User: The target is a bacterial phosphate ABC transporter substrate-binding protein, possibly just one domain of it.

Target sequence: MIVNKENAVTELSKREIIDLYMGRNLYFPDGKLALRLDHPPTSEEREQFYQSLVKKTVAQVNAYWAKLLFTGRATPPMLMGNSNQVLDTIRNNRNAIGYIDEADLDQSVKVVGRVD

Starting binder: SERELEREFRKLLREIRKTRKKFTEEELQALFNAIQQIQHLLFKYKEKKEEAKEKGPSKKLKKAIKNLEKKIKKYLKQLKKLLKKLLKEAKKRQ

Backbone model:
Amino acid sequence: MIVNKENAVTELSKREIIDLYMGRNLYFPDGKLALRLDHPPTSEEREQFYQSLVKKTVAQVNAYWAKLLFTGRATPPMLMGNSNQVLDTIRNNRNAIGYIDEADLDQSVKVVGRVD
Amino acid sequence: SERELEREFRKLLREIRKTRKKFTEEELQALFNAIQQIQHLLFKYKEKKEEAKEKGPSKKLKKAIKNLEKKIKKYLKQLKKLLKKLLKEAKKRQ
């Protein structure tokens, strides 16, 4: 899990990440609203992330979010086009949070947790 | 304009929420996918407009903003058509 270097968060537990990415909590521990980023539904990154985080397929997660969105209960994470767009958005938005494969990670962002 | 595009999108989302119980899971998934695409494009549009304010607009940046606006309008029209189609199909199941 990666955030902007100027974000006050230094570490998130797996439970805190689940609560954010599954819409149980919309805020960082400091009370700031999180801009949650997601990868394309056809991507390996998204498939691996939700399998590791909640043991769900992309189809299951999409159905979950459709239900929450259409009942007005929560909004899904913001779709990005690829890992470079995730990194760019993290760099430009202090309250953004995303996930990325370790192979694509660089020094421009801060790691606050791992979901393996 | 940005405000008009967002207003139209929110209006469609409100209509979908009102009628959601009429749709099958597959129909709701199709609407959700279309909505996610529009949200992505709106986010990119806002980012490009903010960049233009901070750095001053370039010719390339103005063109990118205009192209995103056109694409958002097209996708909103497609979402309207999809919603109308699914409402008609839901009435037939009534």

Model: Every structure and binding outcome here is a computational prediction, not a measurement.

User: In the first round, is p.Phe32Leu predicted to be bad news for the binder?

Model: Yes, it's bad news for predicted binding. Phe32, on the binder's second helix, packs against the target's Trp65, Ala66, Leu69, Phe70 and Pro76. Leucine keeps only Ala66, and the binder's Leu13 and Phe43 also lose contacts. The smaller side chain probably underfills this hydrophobic patch, so the starting binder remains the working design.

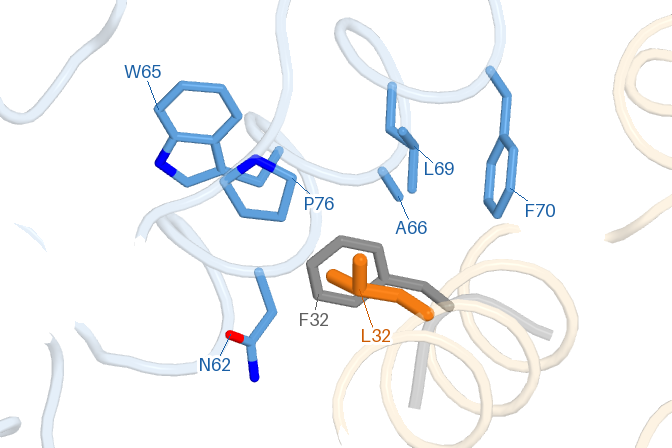
Binder mutation p.Phe32Leu near target Trp65, Ala66, Leu69, Phe70 and Pro76, with the old side chain gray, the new one orange and target residues blue. The close-ups each come from a single predicted structure, whose polar contacts are dashed; the text goes by what most predictions agree on, which may be fewer bonds.

User: Would swapping the working design for the p.Gln29Val variant improve predicted binding?

Model: Yes, a large predicted improvement. Gln29, also on the second helix, touches the target's Asn62, while valine reaches both Asn62 and Ala63. The binder's Glu25 and Gln36 gain contacts with target Ala63 and Leu79, respectively. A compact, nonpolar side chain may let the helix sit more snugly. Val29 joins the working design.

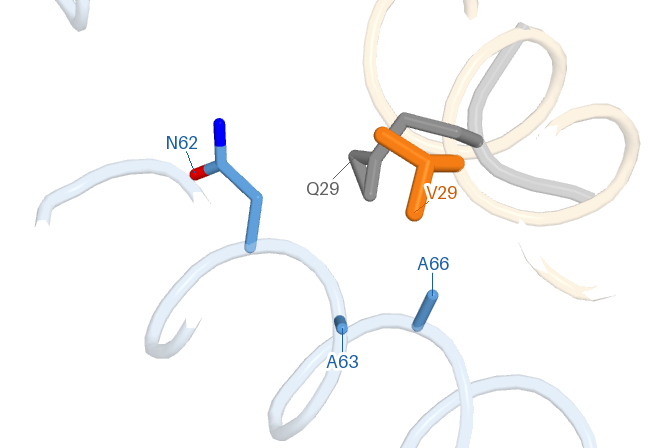
Binder mutation p.Gln29Val beside target Asn62, Ala63 and Ala66.

User: What's the predicted effect of p.His40Tyr on binding?

Model: Negative, and strongly so. The binder's His40 packs against target Leu79 and Met80 and hydrogen-bonds to the Leu79 backbone. Tyrosine keeps Met80 and gains a hydrogen bond to Gln85, but loses Leu79 altogether. Its longer ring may fit poorly against this target loop. His40 stays.

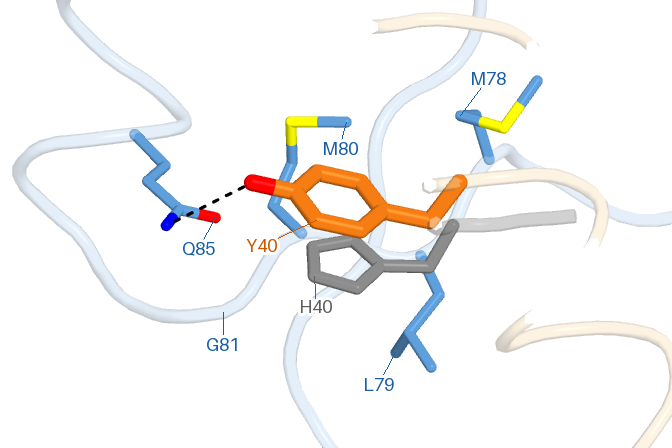
Binder mutation p.His40Tyr near target Leu79, Met80 and Gln85.

User: Is p.Leu28Ile expected to be bad news for binding?

Model: Yes, very bad news in the prediction, so Leu28 stays. Either side chain touches the target's Phe70, but with isoleucine the binder's Arg20 loses target Thr71 and its Phe32 loses target Asn62. Branching close to the backbone might disturb the helix's fit, though these small shifts hardly explain so large a drop.

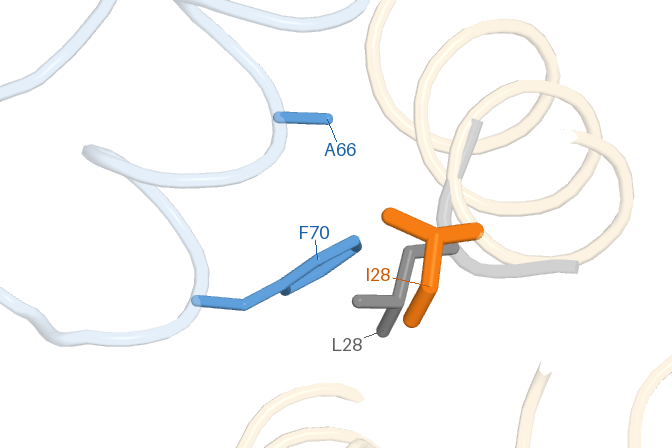
Binder mutation p.Leu28Ile beside target Ala66 and Phe70.

User: Would moving to the p.Glu25Phe variant improve modelled binding?

Model: No, a major predicted setback. Glu25, early in the binder's second helix, rests against target Ala63. With phenylalanine, the binder has no reliable placement on the target, leaving no new contacts to interpret. A rigid ring may be hard to accommodate here. The working design keeps Glu25.

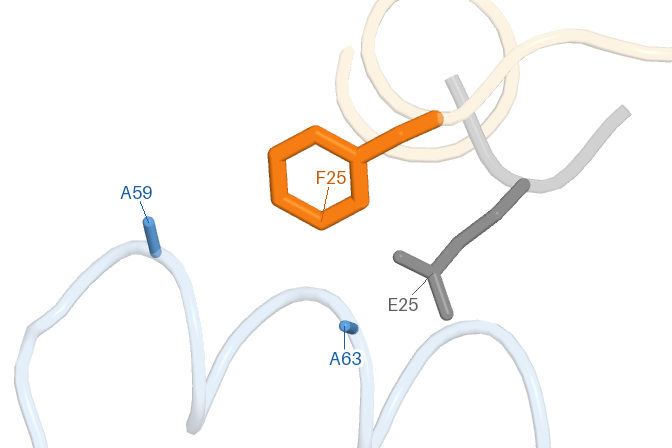
Binder mutation p.Glu25Phe near target Ala59 and Ala63.

User: What's the computed effect of p.Val29Tyr together with p.Glu47Gly?

Model: Strongly negative for predicted binding. The binder's Val29 sits against target Asn62 and Ala63, while its Glu47 only grazes Thr89 and Asn93. The double mutant yields no trustworthy complex. Tyrosine could crowd the interface and glycine could weaken the helix, but their effects can't be separated. Neither is kept.

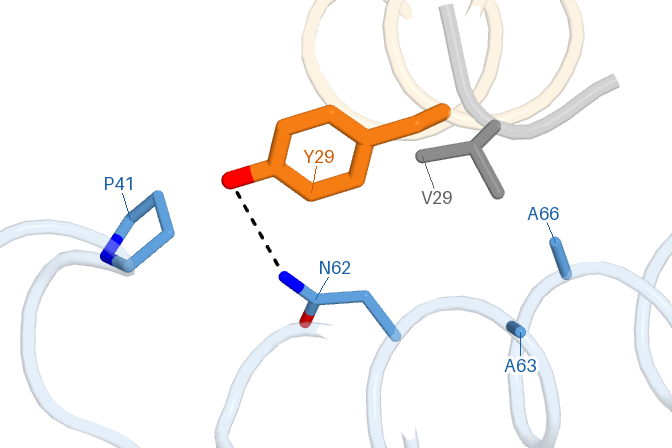
Binder mutation p.Val29Tyr near target Asn62, Ala63 and Ala66.

User: Does the prediction make p.Leu31Trp bad news?

Model: Yes, predicted binding is worse. Both residues touch the target's Phe70, and the variant gains contacts elsewhere, including a hydrogen bond from binder Gln36 to the target's Pro77 backbone. However, the binder's Leu28 loses target Phe70, its Phe32 loses Leu69 and its Glu25 loses Ala63. The bulky ring seems to displace useful neighbors. Leu31 stays.

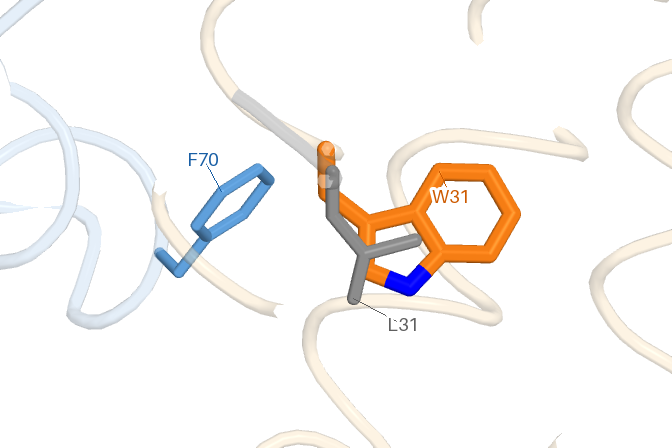
Binder mutation p.Leu31Trp beside target Phe70.

User: Would a variant with p.Glu25Leu and p.Gln39Lys be a predicted improvement on the working design?

Model: No, a predicted setback. At binder position 25, leucine adds target Lys67 to the Ala63 contact. At position 39, lysine, like glutamine, only skims the target around Pro76 and Met78. The binder's Gln36 also shifts from target Leu79 toward Pro76 and Pro77. Placing a charge near nonpolar residues may be costly, but neither mutation can be blamed alone. Both are dropped.

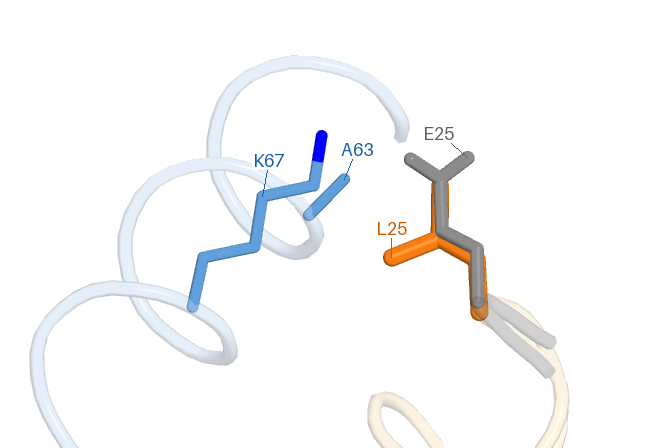
Binder mutation p.Glu25Leu beside target Ala63 and Lys67.

User: How does p.Phe32Asn affect predicted binding?

Model: Negatively, by a wide margin. In the working design, Phe32 spans target Asn62 and the hydrophobic patch around Trp65, Leu69 and Phe70. With asparagine, no dependable binding arrangement emerges. A small polar amide is presumably a poor partner for that surface. Phe32 stays.

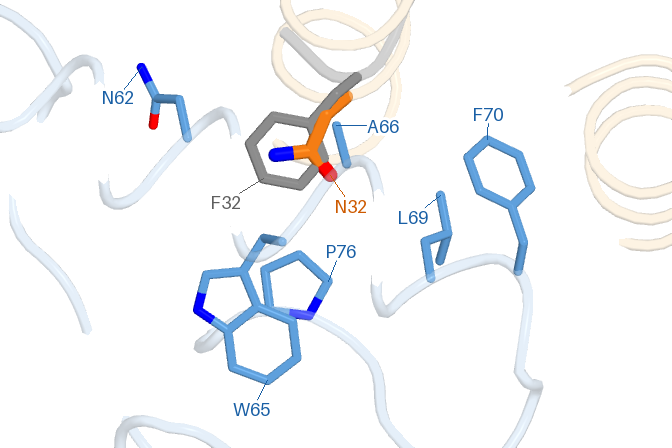
Binder mutation p.Phe32Asn facing target Asn62, Trp65, Leu69 and Phe70.

User: And is p.Phe32Trp predicted to be bad news?

Model: Yes, predicted binding is far worse. Phenylalanine's contacts with the target's Trp65 patch give way to an uncertain placement of the whole binder. Tryptophan is aromatic too, which suggests that the site is selective about size and shape as well as chemistry. The working design keeps Phe32.

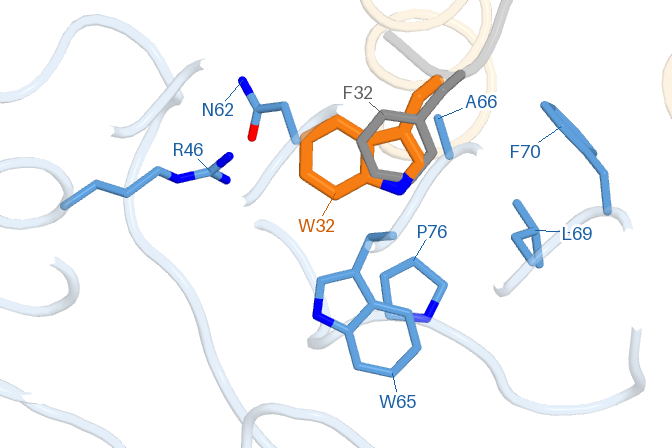
Binder mutation p.Phe32Trp near target Arg46, Trp65, Leu69, Phe70 and Pro76.

User: Would switching to p.Glu47Lys improve computed binding?

Model: No, it's a lateral change in the prediction. The binder's Glu47 lightly brushes target Thr89 and Asn93, whereas lysine forms a salt bridge with target Asp88. Such pairs often add little at an interface's edge, where water competes for both charges, and that may apply here. Glu47 stays.

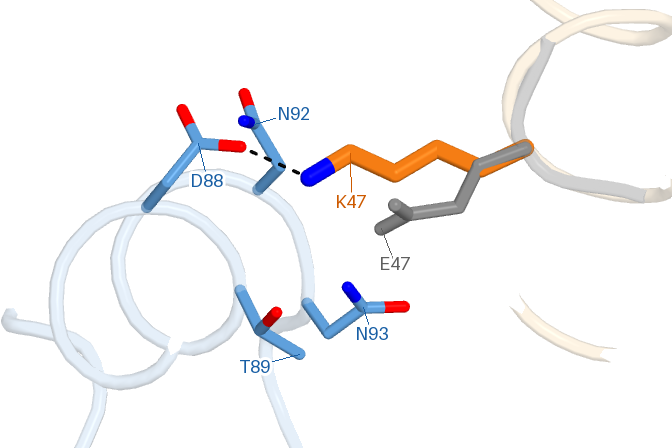
Binder mutation p.Glu47Lys near target Asp88, Thr89, Asn92 and Asn93.

User: What's the predicted effect of combining p.Leu13Trp and p.Phe43Val?

Model: Sharply negative. Leu13, on the binder's first helix, touches target Phe70, while Phe43, on the second, lies against target Leu35, Met78, Met80 and Thr89. With both changed, the complex can't be modelled with confidence. Crowding at position 13, a gap at 43, or both could be responsible. Neither mutation carries forward.

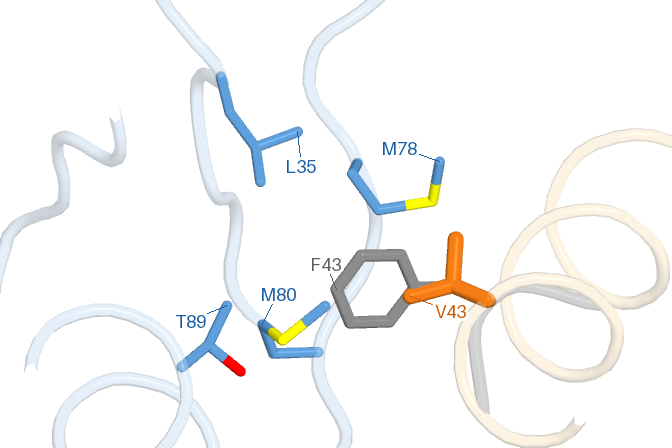
Binder mutation p.Phe43Val, with the variant laid onto the earlier design's pose, near target Leu35, Met78, Met80 and Thr89.

User: Is p.Gln36Leu bad news for modelled binding?

Model: No, it's predicted to be neither good nor bad. The binder's Gln36 touches target Leu79, and leucine touches Pro76 instead. Meanwhile, binder Leu13 regains target Leu69 and binder Phe32 loses target Asn62. These exchanges appear to cancel out, and Gln36 stays.

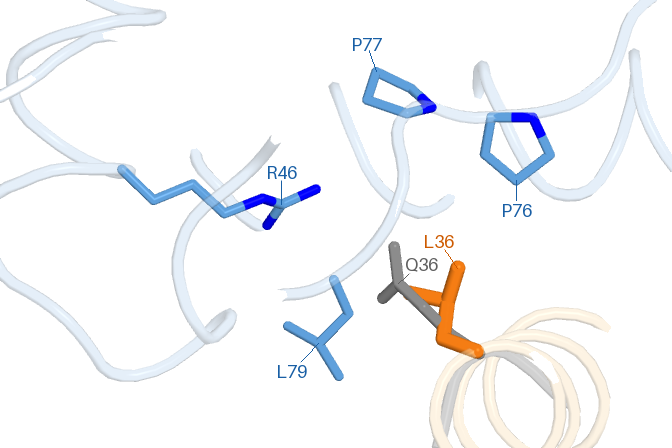
Binder mutation p.Gln36Leu near target Pro76, Pro77 and Leu79.

User: Would adopting p.Phe43Trp improve the predicted hold on the target?

Model: No, a large predicted setback. Tryptophan preserves phenylalanine's contacts with target Met78, Met80 and Thr89 but loses Leu35, on a target strand. The larger ring probably can't settle as deeply into this mostly hydrophobic site. The working design retains Phe43.

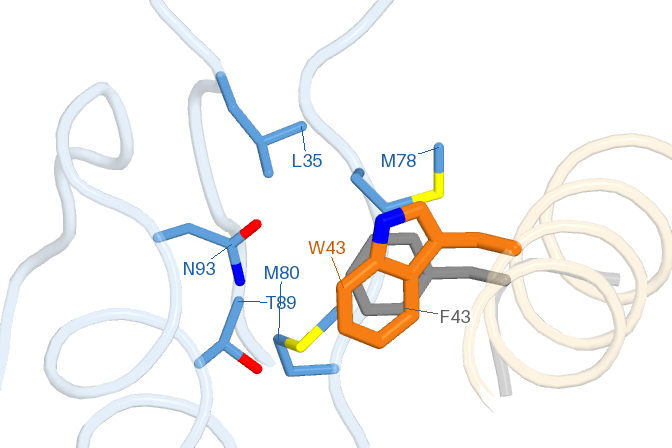
Binder mutation p.Phe43Trp beside target Leu35, Met78, Met80 and Thr89.

User: Briefly, what's the expected effect of p.Phe32Val?

Model: Very negative for predicted binding. Phenylalanine bridges the target's Trp65, Phe70 and Pro76, while the valine variant finds no convincing position on the target. Together with the leucine, asparagine and tryptophan results, this suggests the patch needs a flat hydrophobic ring of about phenylalanine's size. Phe32 stays.

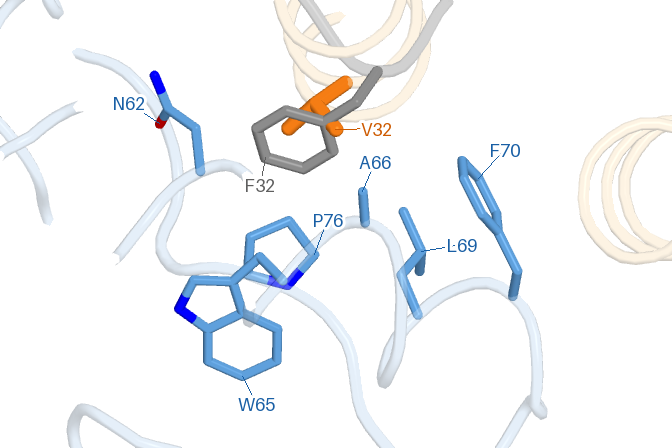
Binder mutation p.Phe32Val facing target Trp65, Leu69, Phe70 and Pro76.

User: Is p.Gln39Trp predicted to be bad news for the interaction?

Model: No, neither good nor bad in the prediction. The binder's Gln39 makes only glancing contact with target Pro76 and Met78. Tryptophan packs against both and adds Leu69. There seems to be room for it, but the contacts don't explain why the extra packing brings no gain. Gln39 stays.

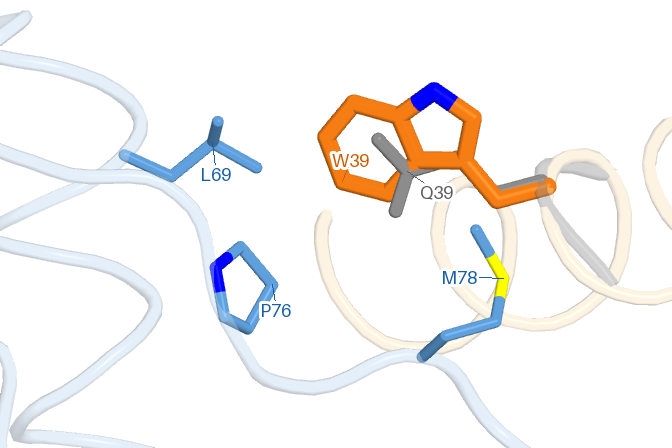
Binder mutation p.Gln39Trp beside target Leu69, Pro76 and Met78.

User: Would trading the working design for p.Lys44Phe improve predicted binding?

Model: Yes, a predicted improvement. The binder's Lys44 hardly reaches target Gln85, whereas phenylalanine packs against both Gln85 and Met80. Binder Gln39 also settles against target Met78, and binder Glu47 hydrogen-bonds to target Asn93. The ring plausibly extends the hydrophobic contact made by its neighbor Phe43. Phe44 joins Val29 in the working design.

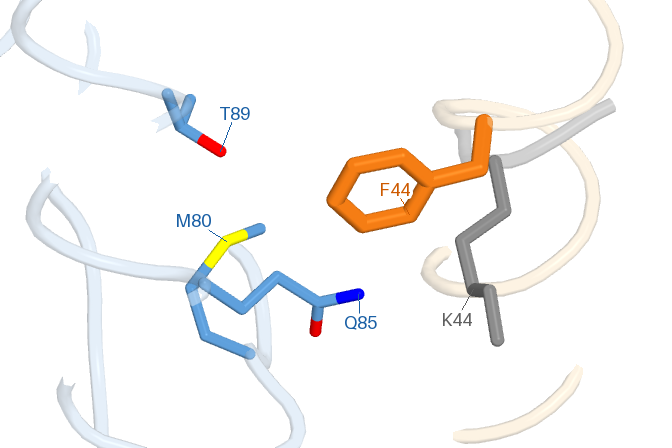
Binder mutation p.Lys44Phe near target Met80, Gln85 and Thr89.

User: What's the modelled effect of p.Glu25Met?

Model: Neutral for predicted binding. Methionine keeps glutamate's contact with target Ala63 and adds Lys67, without evident benefit. Its flexibility may be why it is tolerated where phenylalanine isn't. Glu25 stays.

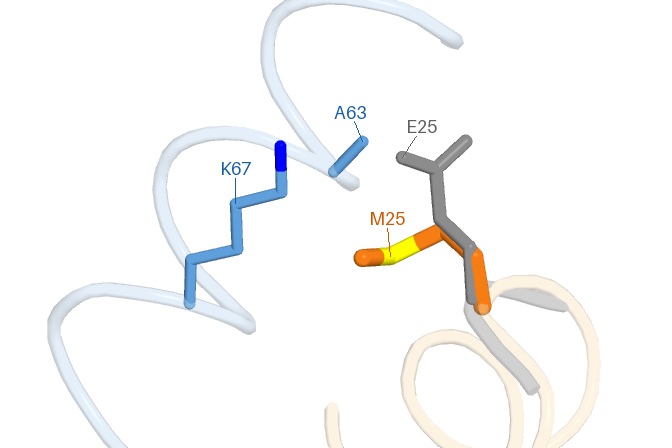
Binder mutation p.Glu25Met beside target Ala63 and Lys67.

User: Is p.Arg17Gln with p.His40Met expected to be bad news?

Model: No, it's good news for predicted binding. On the binder's first helix, Gln17 keeps arginine's hydrogen bond to the target's Leu69 backbone and its contact with Phe70. Met40 loses histidine's hydrogen bond but still packs against target Leu79 and Met80. Elsewhere, binder Leu13 gains target Leu69, while binder Ile35 and Gln39 lose target Leu69 and Met78, respectively. Flexible methionine may suit the nonpolar loop residues, but neither mutation can be credited alone. Both are kept.

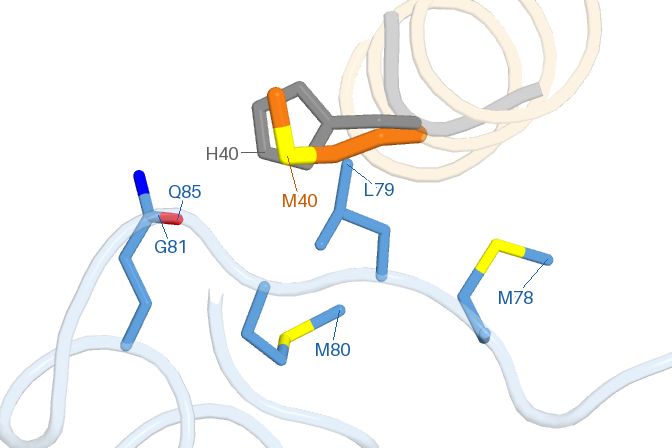
Binder mutation p.His40Met near target Met78, Leu79, Met80 and Gln85.

User: Which design comes out best overall?

Model: The one carrying p.Arg17Gln, p.Gln29Val, p.His40Met and p.Lys44Phe. It is predicted to bind far better than the starting binder, with a confidently modelled interface.

Final binder: SERELEREFRKLLREIQKTRKKFTEEELVALFNAIQQIQMLLFFYKEKKEEAKEKGPSKKLKKAIKNLEKKIKKYLKQLKKLLKKLLKEAKKRQ

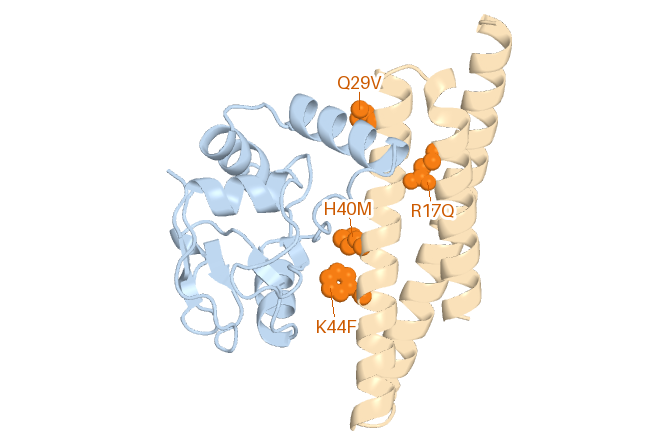
The whole final complex, with the target pale blue, the binder pale orange and side chains that differ from the start as orange spheres.

User: So what does this target want from a binder?

Model: The predictions favor well-fitted hydrophobic packing on two patches. At the first, binder Phe32 covers target Trp65, Ala66, Leu69, Phe70 and Pro76. The binder's Leu13, Ile16, Arg20, Leu28, Leu31 and Ile35 gather around target Phe70, and arginine or glutamine at position 17 hydrogen-bonds to the target's Leu69 backbone. Nearby, a compact valine at binder position 29 suits target Asn62 and Ala63.

At the second patch, around target Met80, the predictions favor phenylalanine at binder positions 43 and 44. Position 40 needs to stay against target Leu79, it seems, as histidine and methionine both do, though methionine's benefit is seen only alongside Gln17.

They disfavor every replacement tried for the binder's Phe32, along with tryptophan at 31 or 43, tyrosine at 40, isoleucine at 28 and phenylalanine at 25. Methionine at 25, leucine at 36, tryptophan at 39 and a salt-bridging lysine at 47 are tolerated without predicted gain. Overall, the predictions favor side chains that match the available space over extra bulk or extra contacts alone.